The starting design was a 70-residue minibinder with two helices, modelled against the ECF RNA polymerase sigma factor SigC.

Target sequence: MPLSTDDARALRWSVEEPEAFGALYRAHVGPVLRYLRGRLGADLAEDAAHEVFLRAFRQRDRYDERHGTALPWLYGIAAHVVADHRRHEQRQLKVLRKHSHSQPSSEDAGGAAHVLDPMLVRALERLSLEDRETLLLNVWGELSYEETAAALGVPVGTIRSRLARARSSVKAELAHDDHTTGGGDA

Starting binder sequence: SRLDYLERILSILEFLQSLLESILEADASSSDDDDDDDDDEIDKKIKRLLKQNRRALRYVEKKIKEAEAQ

Computed backbone of the complex, before any changes:
Amino acid sequence: MPLSTDDARALRWSVEEPEAFGALYRAHVGPVLRYLRGRLGADLAEDAAHEVFLRAFRQRDRYDERHGTALPWLYGIAAHVVADHRRHEQRQLKVLRKHSHSQPSSEDAGGAAHVLDPMLVRALERLSLEDRETLLLNVWGELSYEETAAALGVPVGTIRSRLARARSSVKAELAHDDHTTGGGDA
Amino acid sequence: SRLDYLERILSILEFLQSLLESILEADASSSDDDDDDDDDEIDKKIKRLLKQNRRALRYVEKKIKEAEAQ
């Protein structure tokens, strides 16, 4: 259910009464932090969430009530914060890739044997950063195509093409793994 | 911490669940006469991965509950 009237009222009031911004923070920090943990890992997620809400506070007089609730707007700011940390995200992916290649073998300690294997990790790594970002907002943030477009500042058609491309890339990786015992027979 | 580790794994598994489901939905929307056996094989693989992913989700959720109880 959209809460745009409550969010818009809190944001407008916060221009003259900064303490009113606290209600927006308390309402939305949970979802934003969850998204950032998925994107940046636990080590960076709290600092990144802090930065999201600082930027939101600084931009509070620019909020457009036609966005509906404040959450898509906050996710748009979060996407920019993640972009600023892309080198950190790339380092995190490299660490995960190295650990997945180590093959933990048949140990059950820690439960790592139940995580889906490196094929899906490879599929995600082959996505462009734009396609991965779009997928994460649509799937993880549970945003509609239109909400995702608003968050990223692109046309909805761009969102549709990015999501279609991301799904095709995953399917291609899955098909390749099934067929590859002699794929270079030229 | 152990809870932070488990929560990260849970987040990844939830994302993978939704991604794989979105691929199956897109395949179902492509109701074309030219559906090949290759698409059926990929869909079967995705369904197997979804079953594995659901088992992993239940396992990690159980471990989170155990860690919170301690």

The binder's first helix lay along a largely hydrophobic, helical surface of the target. Binder Ser11 rested against target Trp140, while Phe15 reached Leu124, Leu135, Leu136, Val139 and Trp140. Further along that helix, Leu13 met target Val115, Leu16 and Leu20 met Leu120, and Leu19 met Leu135. Binder Ile23 lay against Arg167, Val170 and Lys171, and Asp27 formed a salt bridge with that same target lysine.

From the second helix, binder Ile42 touched target Lys171, Ile46 and Leu49 covered Leu174, Lys45 paired with Asp177 and Asp178, and Tyr59 sat on Gly111. All structures and effects described here are predictions from a structural model, and none was verified by measurement. Each design was compared with the parent sequence, meaning the best one found up to that point.

With L16F, L19R and Y59W swapped in together, the first design ended up a far weaker predicted binder. Binder Leu16, Leu19 and Tyr59 had touched target Leu120, Leu135 and Gly111, respectively, but the new sequence could not be placed reliably on the target. Putting a charged arginine against Leu135 was a plausible cause, although either enlarged aromatic side chain might also have crowded the interface.

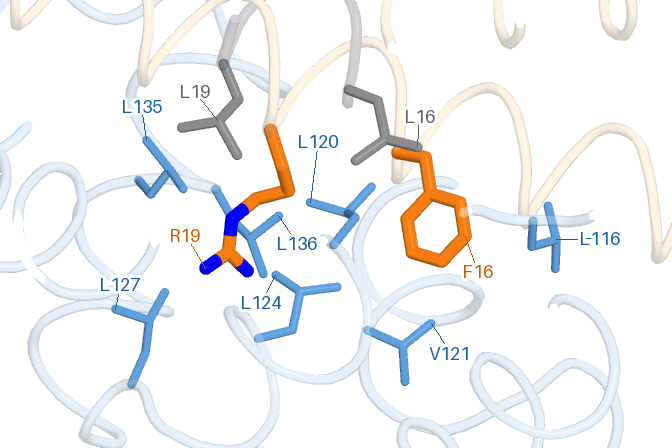
Binder replacements L19R and L16F near target Leu120, Leu124 and Leu135, with old side chains in gray, new ones in orange and target residues in blue. Only one of the repeated predictions is pictured each time, with dashes for its possible hydrogen bonds; the description keeps to bonds found in a majority of the models.

The next design carried A26R, and its predicted effect was unfavorable for binding. Ala26, in the binder's first helix, had only grazed target Arg167, and with arginine there the model settled on no dependable arrangement. A long, positively charged side chain beside another arginine could have brought both crowding and repulsion.

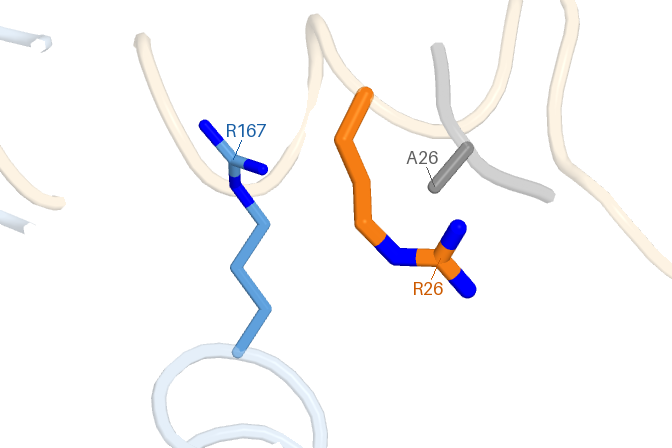
Binder replacement A26R beside target Arg167.

In our computational screen, the combination of S11I, F15L and L19Q was predicted to weaken binding greatly. Binder Ser11 had touched target Trp140, Phe15 had spanned five hydrophobic target residues, and Leu19 had rested on Leu135. The design gave no trustworthy complex in which to follow these contacts. Shrinking position 15 while making position 19 polar may have removed too much hydrophobic cover, but the three effects could not be separated.

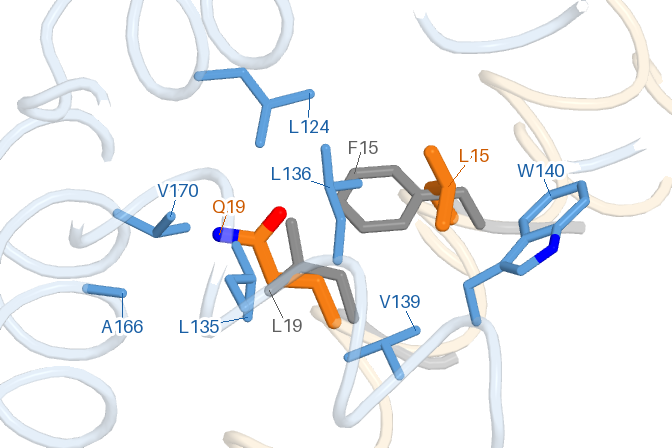
Binder replacements F15L and L19Q among target Leu124, Leu135, Leu136, Val139 and Trp140.

Swapping in L20N left the binder much weaker in the prediction. Binder Leu20 had lain against target Leu120, and the asparagine version found no convincing position on the target. Asparagine is similar in size to leucine, but its amide needs hydrogen-bond partners that a leucine side chain cannot supply, and it favors helices less. This single replacement suggested that position 20 needed to stay nonpolar.

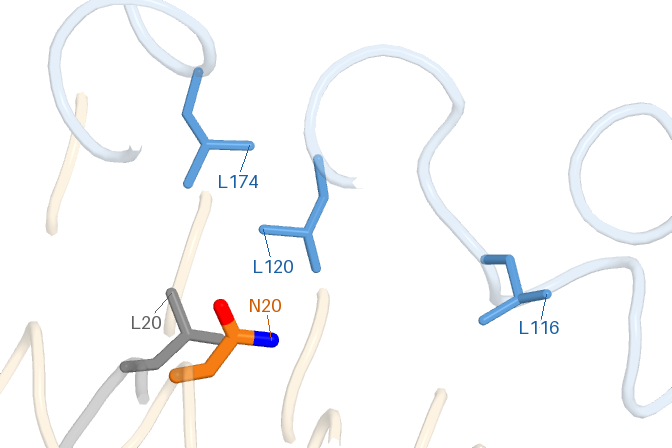
Binder replacement L20N near target Leu116, Leu120 and Leu174.

For I12P, the computed effect was roughly neutral for binding, and the parent sequence was kept. Binder Ile12 had made only glancing contact with target Trp140, and proline brushed both Leu116 and Trp140. Elsewhere, binder Leu20 lost its contact with target Leu120. Proline usually disrupts a helix because it lacks a backbone amide hydrogen, and the contacts did not explain why it was tolerated here.

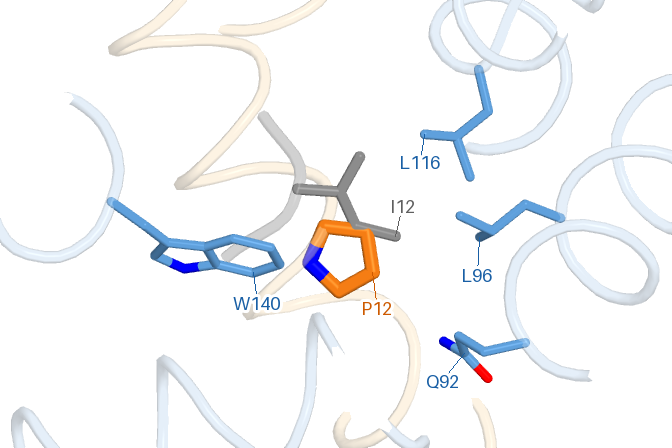
Binder replacement I12P near target Gln92, Leu96, Leu116 and Trp140.

The screen predicted that S11M would strengthen binding, and this design became the parent sequence. Binder Ser11 had reached only target Trp140, whereas methionine kept that contact and extended to Arg34. Other binder residues gained partners too: Arg2 met target Gly110, Ile9 met Ala112, and Leu16 met Leu124. The long, flexible, nonpolar side chain probably filled space that serine had left open, helping the first helix settle against the target.

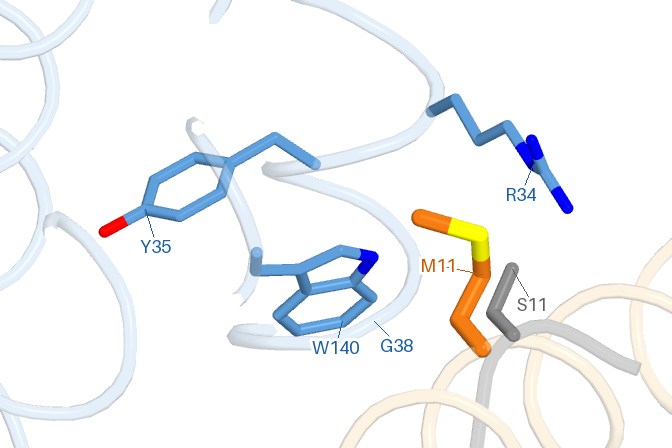
Binder replacement S11M among target Arg34, Tyr35, Gly38 and Trp140.

Once S22A, D27S and D39Y were swapped in, the binder came out far weaker in the model. Binder Asp27 in the first helix and Asp39 in the second had both formed salt bridges with target Lys171, while Ser22 had hardly reached Arg167. No reliable complex emerged for the new sequence. Removing both acidic partners of one lysine was the likeliest explanation, though no replacement was tested alone.

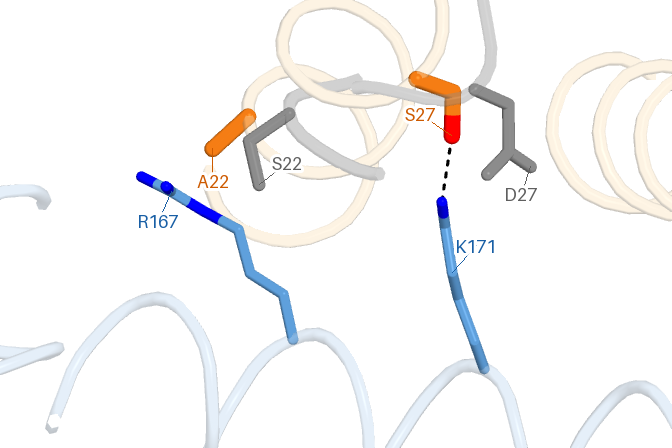
Binder replacements D27S and S22A near target Arg167 and Lys171.

The following design combined D4S, R8E and F15M, with a predicted effect favorable for binding, and all three were carried into the new parent sequence. Binder Asp4 had touched target Ala42, and serine touched both Gly41 and Ala42. Glutamate at position 8 kept the hydrogen bond that arginine had made to target Gln92. Methionine at position 15 held on to Leu135 and Leu136 but gave up Leu124.

Around them, binder Leu10 and Glu14 gained contacts with target Trp140, and Met11 reached Leu136, while Arg2 left Gly110 and Ile12 left Leu96. A more flexible side chain at position 15 may have let the helix sit closer to Trp140, and the charge reversal at position 8 may have suited the nearby target arginines. The gain could be credited only to the set as a whole.

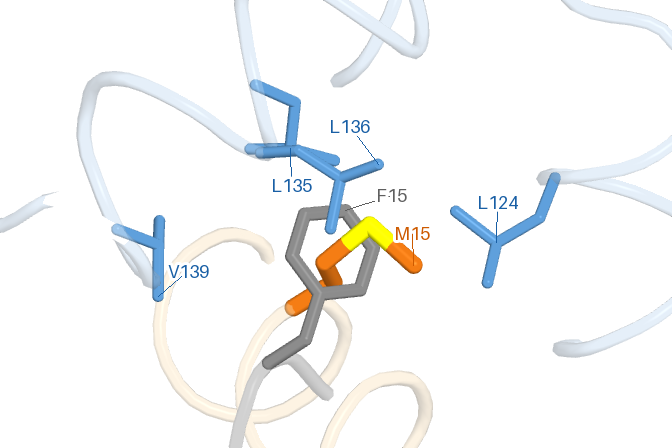
Binder replacement F15M among target Leu124, Leu135, Leu136 and Val139.

E8H was predicted in the screen to weaken binding sharply. Binder Glu8 had hydrogen-bonded to target Gln92, but histidine merely skimmed Arg37, Ala42 and Gln92, and the binder shifted. Its Met11, Ile12 and Met15 picked up target Arg37, Leu96 and Gly38, respectively, while Ser4 left Ala42, Ile9 left Ala112, and Glu7 lost its salt bridge to Arg37. Both arginine and glutamate had bonded to Gln92, so a flexible polar side chain probably mattered more for that contact than a particular charge.

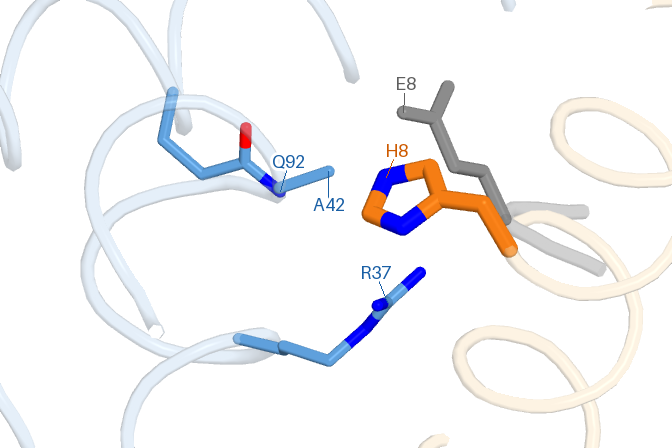
Binder replacement E8H near target Arg37, Ala42 and Gln92, with the old binder laid onto the new pose.

Swapping in I9Y produced a weaker binder, according to the model. Binder Ile9 had nestled among target Leu96, Ala112, Ala113 and Leu116, whereas tyrosine lay against the more polar His99 and Gln103. The binder moved, gaining the same three contacts as with E8H. Its Ser4 and Glu7 again lost their partners, and Leu10 came off target Trp140. The aromatic ring was probably too large for the hollow that isoleucine had occupied.

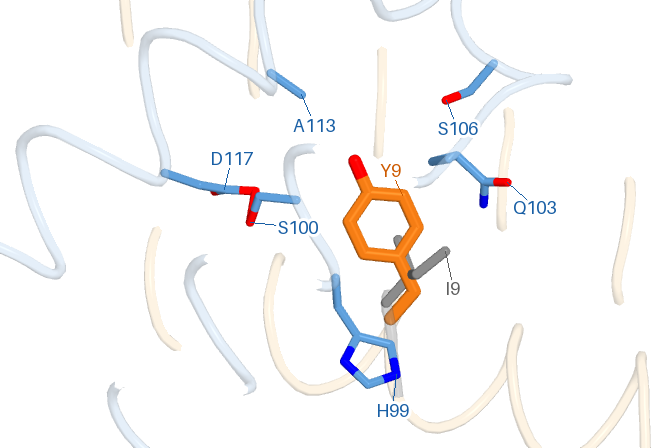
Binder replacement I9Y near target His99, Gln103 and Ala113, with the old binder laid onto the new pose.

The modelled effect of A26L was unfavorable for binding. Binder Ala26 had no consistent target contact in this parent sequence, and leucine gained one with Arg167, but the binder was displaced. Its Glu8 took over the salt bridge to target Arg37 from Glu7, Met11 and Ile12 gained Arg37 and Leu96, and Ser4 and Ile9 lost Ala42 and Leu116. Since arginine and leucine had both fared worse than alanine, size was a better shared explanation than charge.

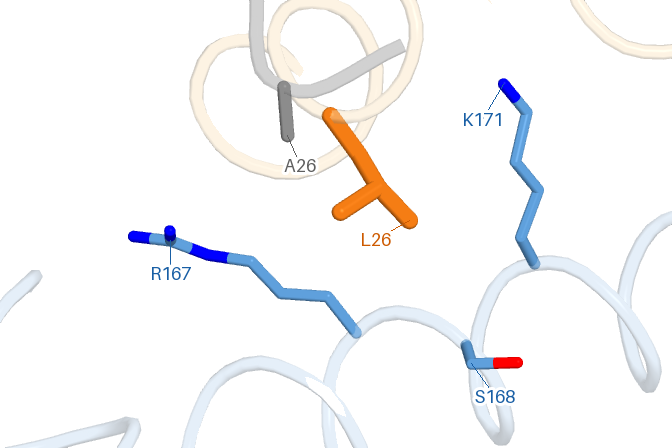
Binder replacement A26L near target Arg167, Ser168 and Lys171, with the old binder laid onto the new pose.

Computational screening predicted that E7L would strengthen binding, and it joined the parent sequence. Binder Glu7 had formed a salt bridge with target Arg37, and leucine instead lay against Arg34. Binder Glu8 gained target Leu96, Met15 gained Arg132, and Lys45 made a salt bridge with Asp177, although Ser4 packed less closely against Ala42.

Exposed salt bridges often contribute little because water competes for both charges, while arginine offers a stretch of hydrocarbon for a leucine to rest on. The result also suggested that losing the Glu7 salt bridge had not by itself accounted for the weaker predictions of the three shifted designs.

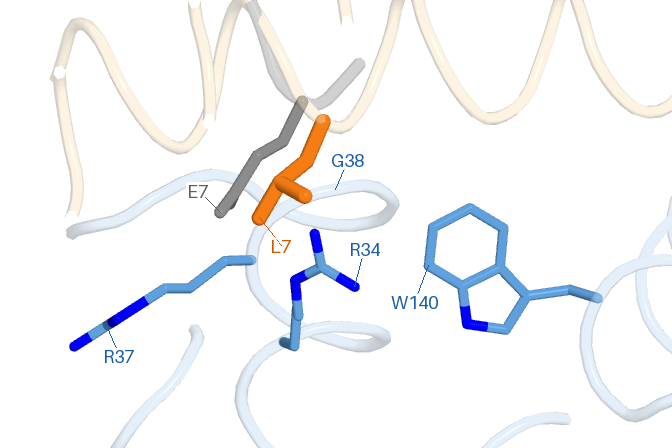
Binder replacement E7L near target Arg34, Arg37, Gly38 and Trp140.

With S1D swapped in, the design was expected to bind much like the parent sequence, and it was not carried forward. Ser1, at the binder's nonhelical tip, had just brushed target Ala42. Aspartate made firmer contact there and added a salt bridge to Arg37. An exposed ion pair at a probably mobile chain end seemed to be worth little.

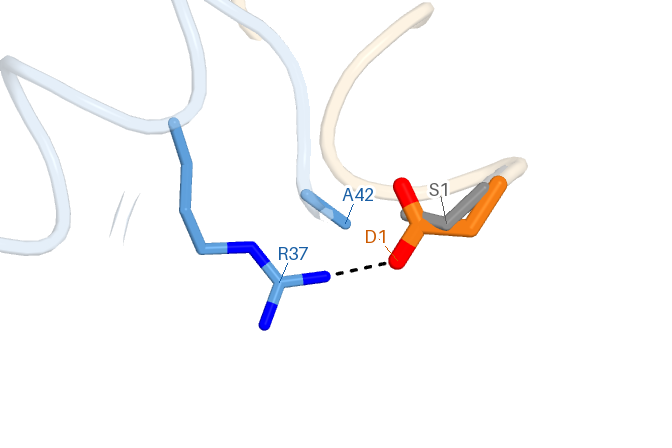
Binder replacement S1D near target Arg37 and Ala42.

A67V had a computed effect that was essentially neutral for binding, so alanine stayed. The position lay near the end of the binder's second helix, where neither alanine nor valine made lasting contact with the target. The extra nonpolar surface apparently had nothing to cover.

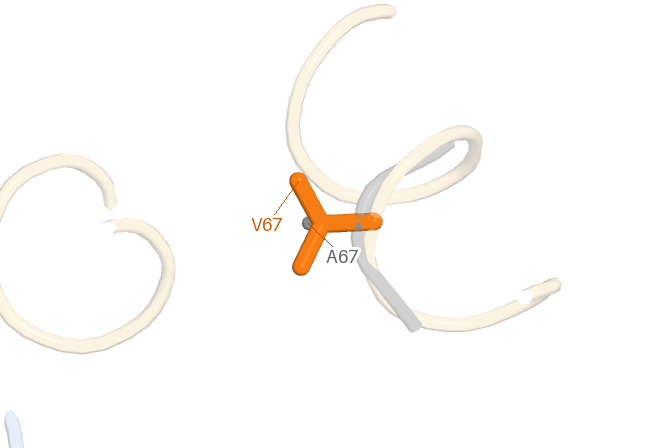
Binder replacement A67V, with no target residue close enough to be drawn.

In the screen, S4T, L20I and Q52T together were predicted to weaken binding severely. Binder Ser4 had touched target Gly41 and hydrogen-bonded to the backbone of Ala42, and threonine kept neither contact. Isoleucine at position 20 still met Leu120, while position 52 traded a faint contact with Asp117 for one with Val115.

The binder shifted, and Met11, Ile12 and Met15 again picked up target Arg37, Leu96 and Gly38. Binder Tyr5 lost Leu96 and its hydrogen bond to the Ala113 backbone, and Leu7 lost Arg34. All three new side chains branched at the beta carbon, which helices tend to disfavor. That or the lost Ser4 hydrogen bond could have been responsible.

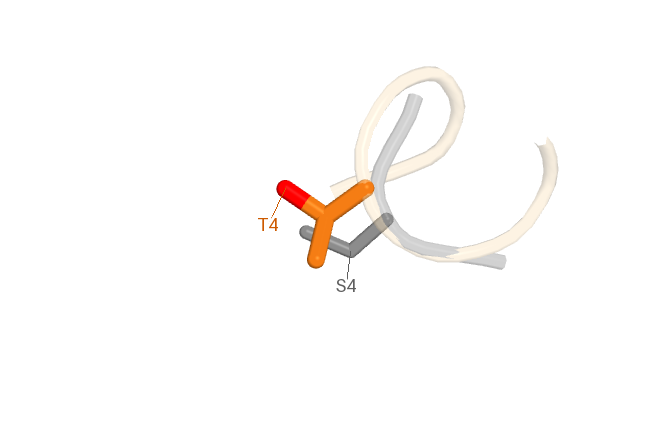
Binder replacement S4T, with the old binder laid onto the new pose and no target residue close enough to be drawn.

Swapping in I42M left predicted binding about level with the parent sequence, which was retained. Ile42, in the binder's second helix, had only just reached target Leu174, and methionine settled against it. Binder Lys45 and Ile46 already covered that leucine, which may be why another contact added little.

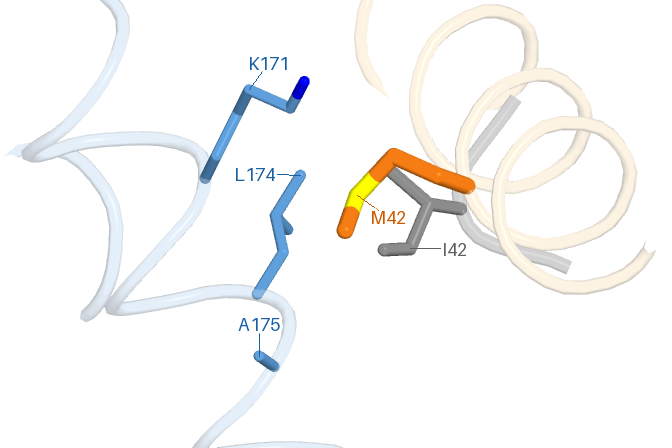
Binder replacement I42M near target Lys171, Leu174 and Ala175.

The best design overall carried D4S, E7L, R8E, S11M and F15M, all in the first helix. It was predicted to bind far better than the starting design, with a confidently modelled interface.

Final binder sequence: SRLSYLLEILMILEMLQSLLESILEADASSSDDDDDDDDDEIDKKIKRLLKQNRRALRYVEKKIKEAEAQ

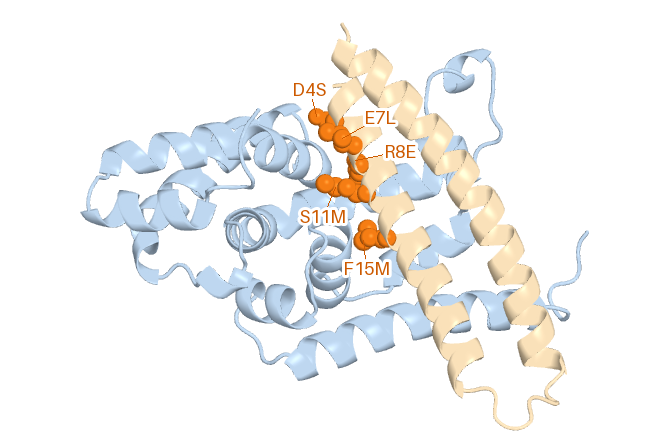
The whole final complex, with the target in pale blue, the binder in pale orange and the side chains that differ from the start as orange spheres.

Against this target, the predictions favored a continuous nonpolar face on the binder's first helix. The clearest single gains came from a long, flexible methionine at position 11, which finally lay among target Tyr35, Gly38, Arg39, Leu136 and Trp140, and from leucine at position 7 against Arg34. Compact, aliphatic Ile9 suited the hollow formed by target Leu96, Ala112, Ala113 and Leu116. Binder Met15, Leu16, Leu19, Leu20 and Ile23 continued the face across target Leu120, Leu124, Leu135, Leu136 and Val170, with Ile46 and Leu49 supporting it from the second helix.

At the edges, the model favored a flexible polar residue at binder position 8 near target Gln92, and a small alanine at position 26. The best design also retained backbone hydrogen bonds from binder Ser4 and Tyr5, an acidic Asp27 facing target Lys171, and a basic Lys45 facing Asp177 and Asp178, though none of these was tested alone. The predictions argued against histidine at position 8, an aromatic ring at 9, bulk at 26 and a polar side chain at 20. Less certainly, they also disfavored polar residues at 19 and removal of the acids around target Lys171. Extra contacts at positions 1 and 42 brought no clear predicted benefit.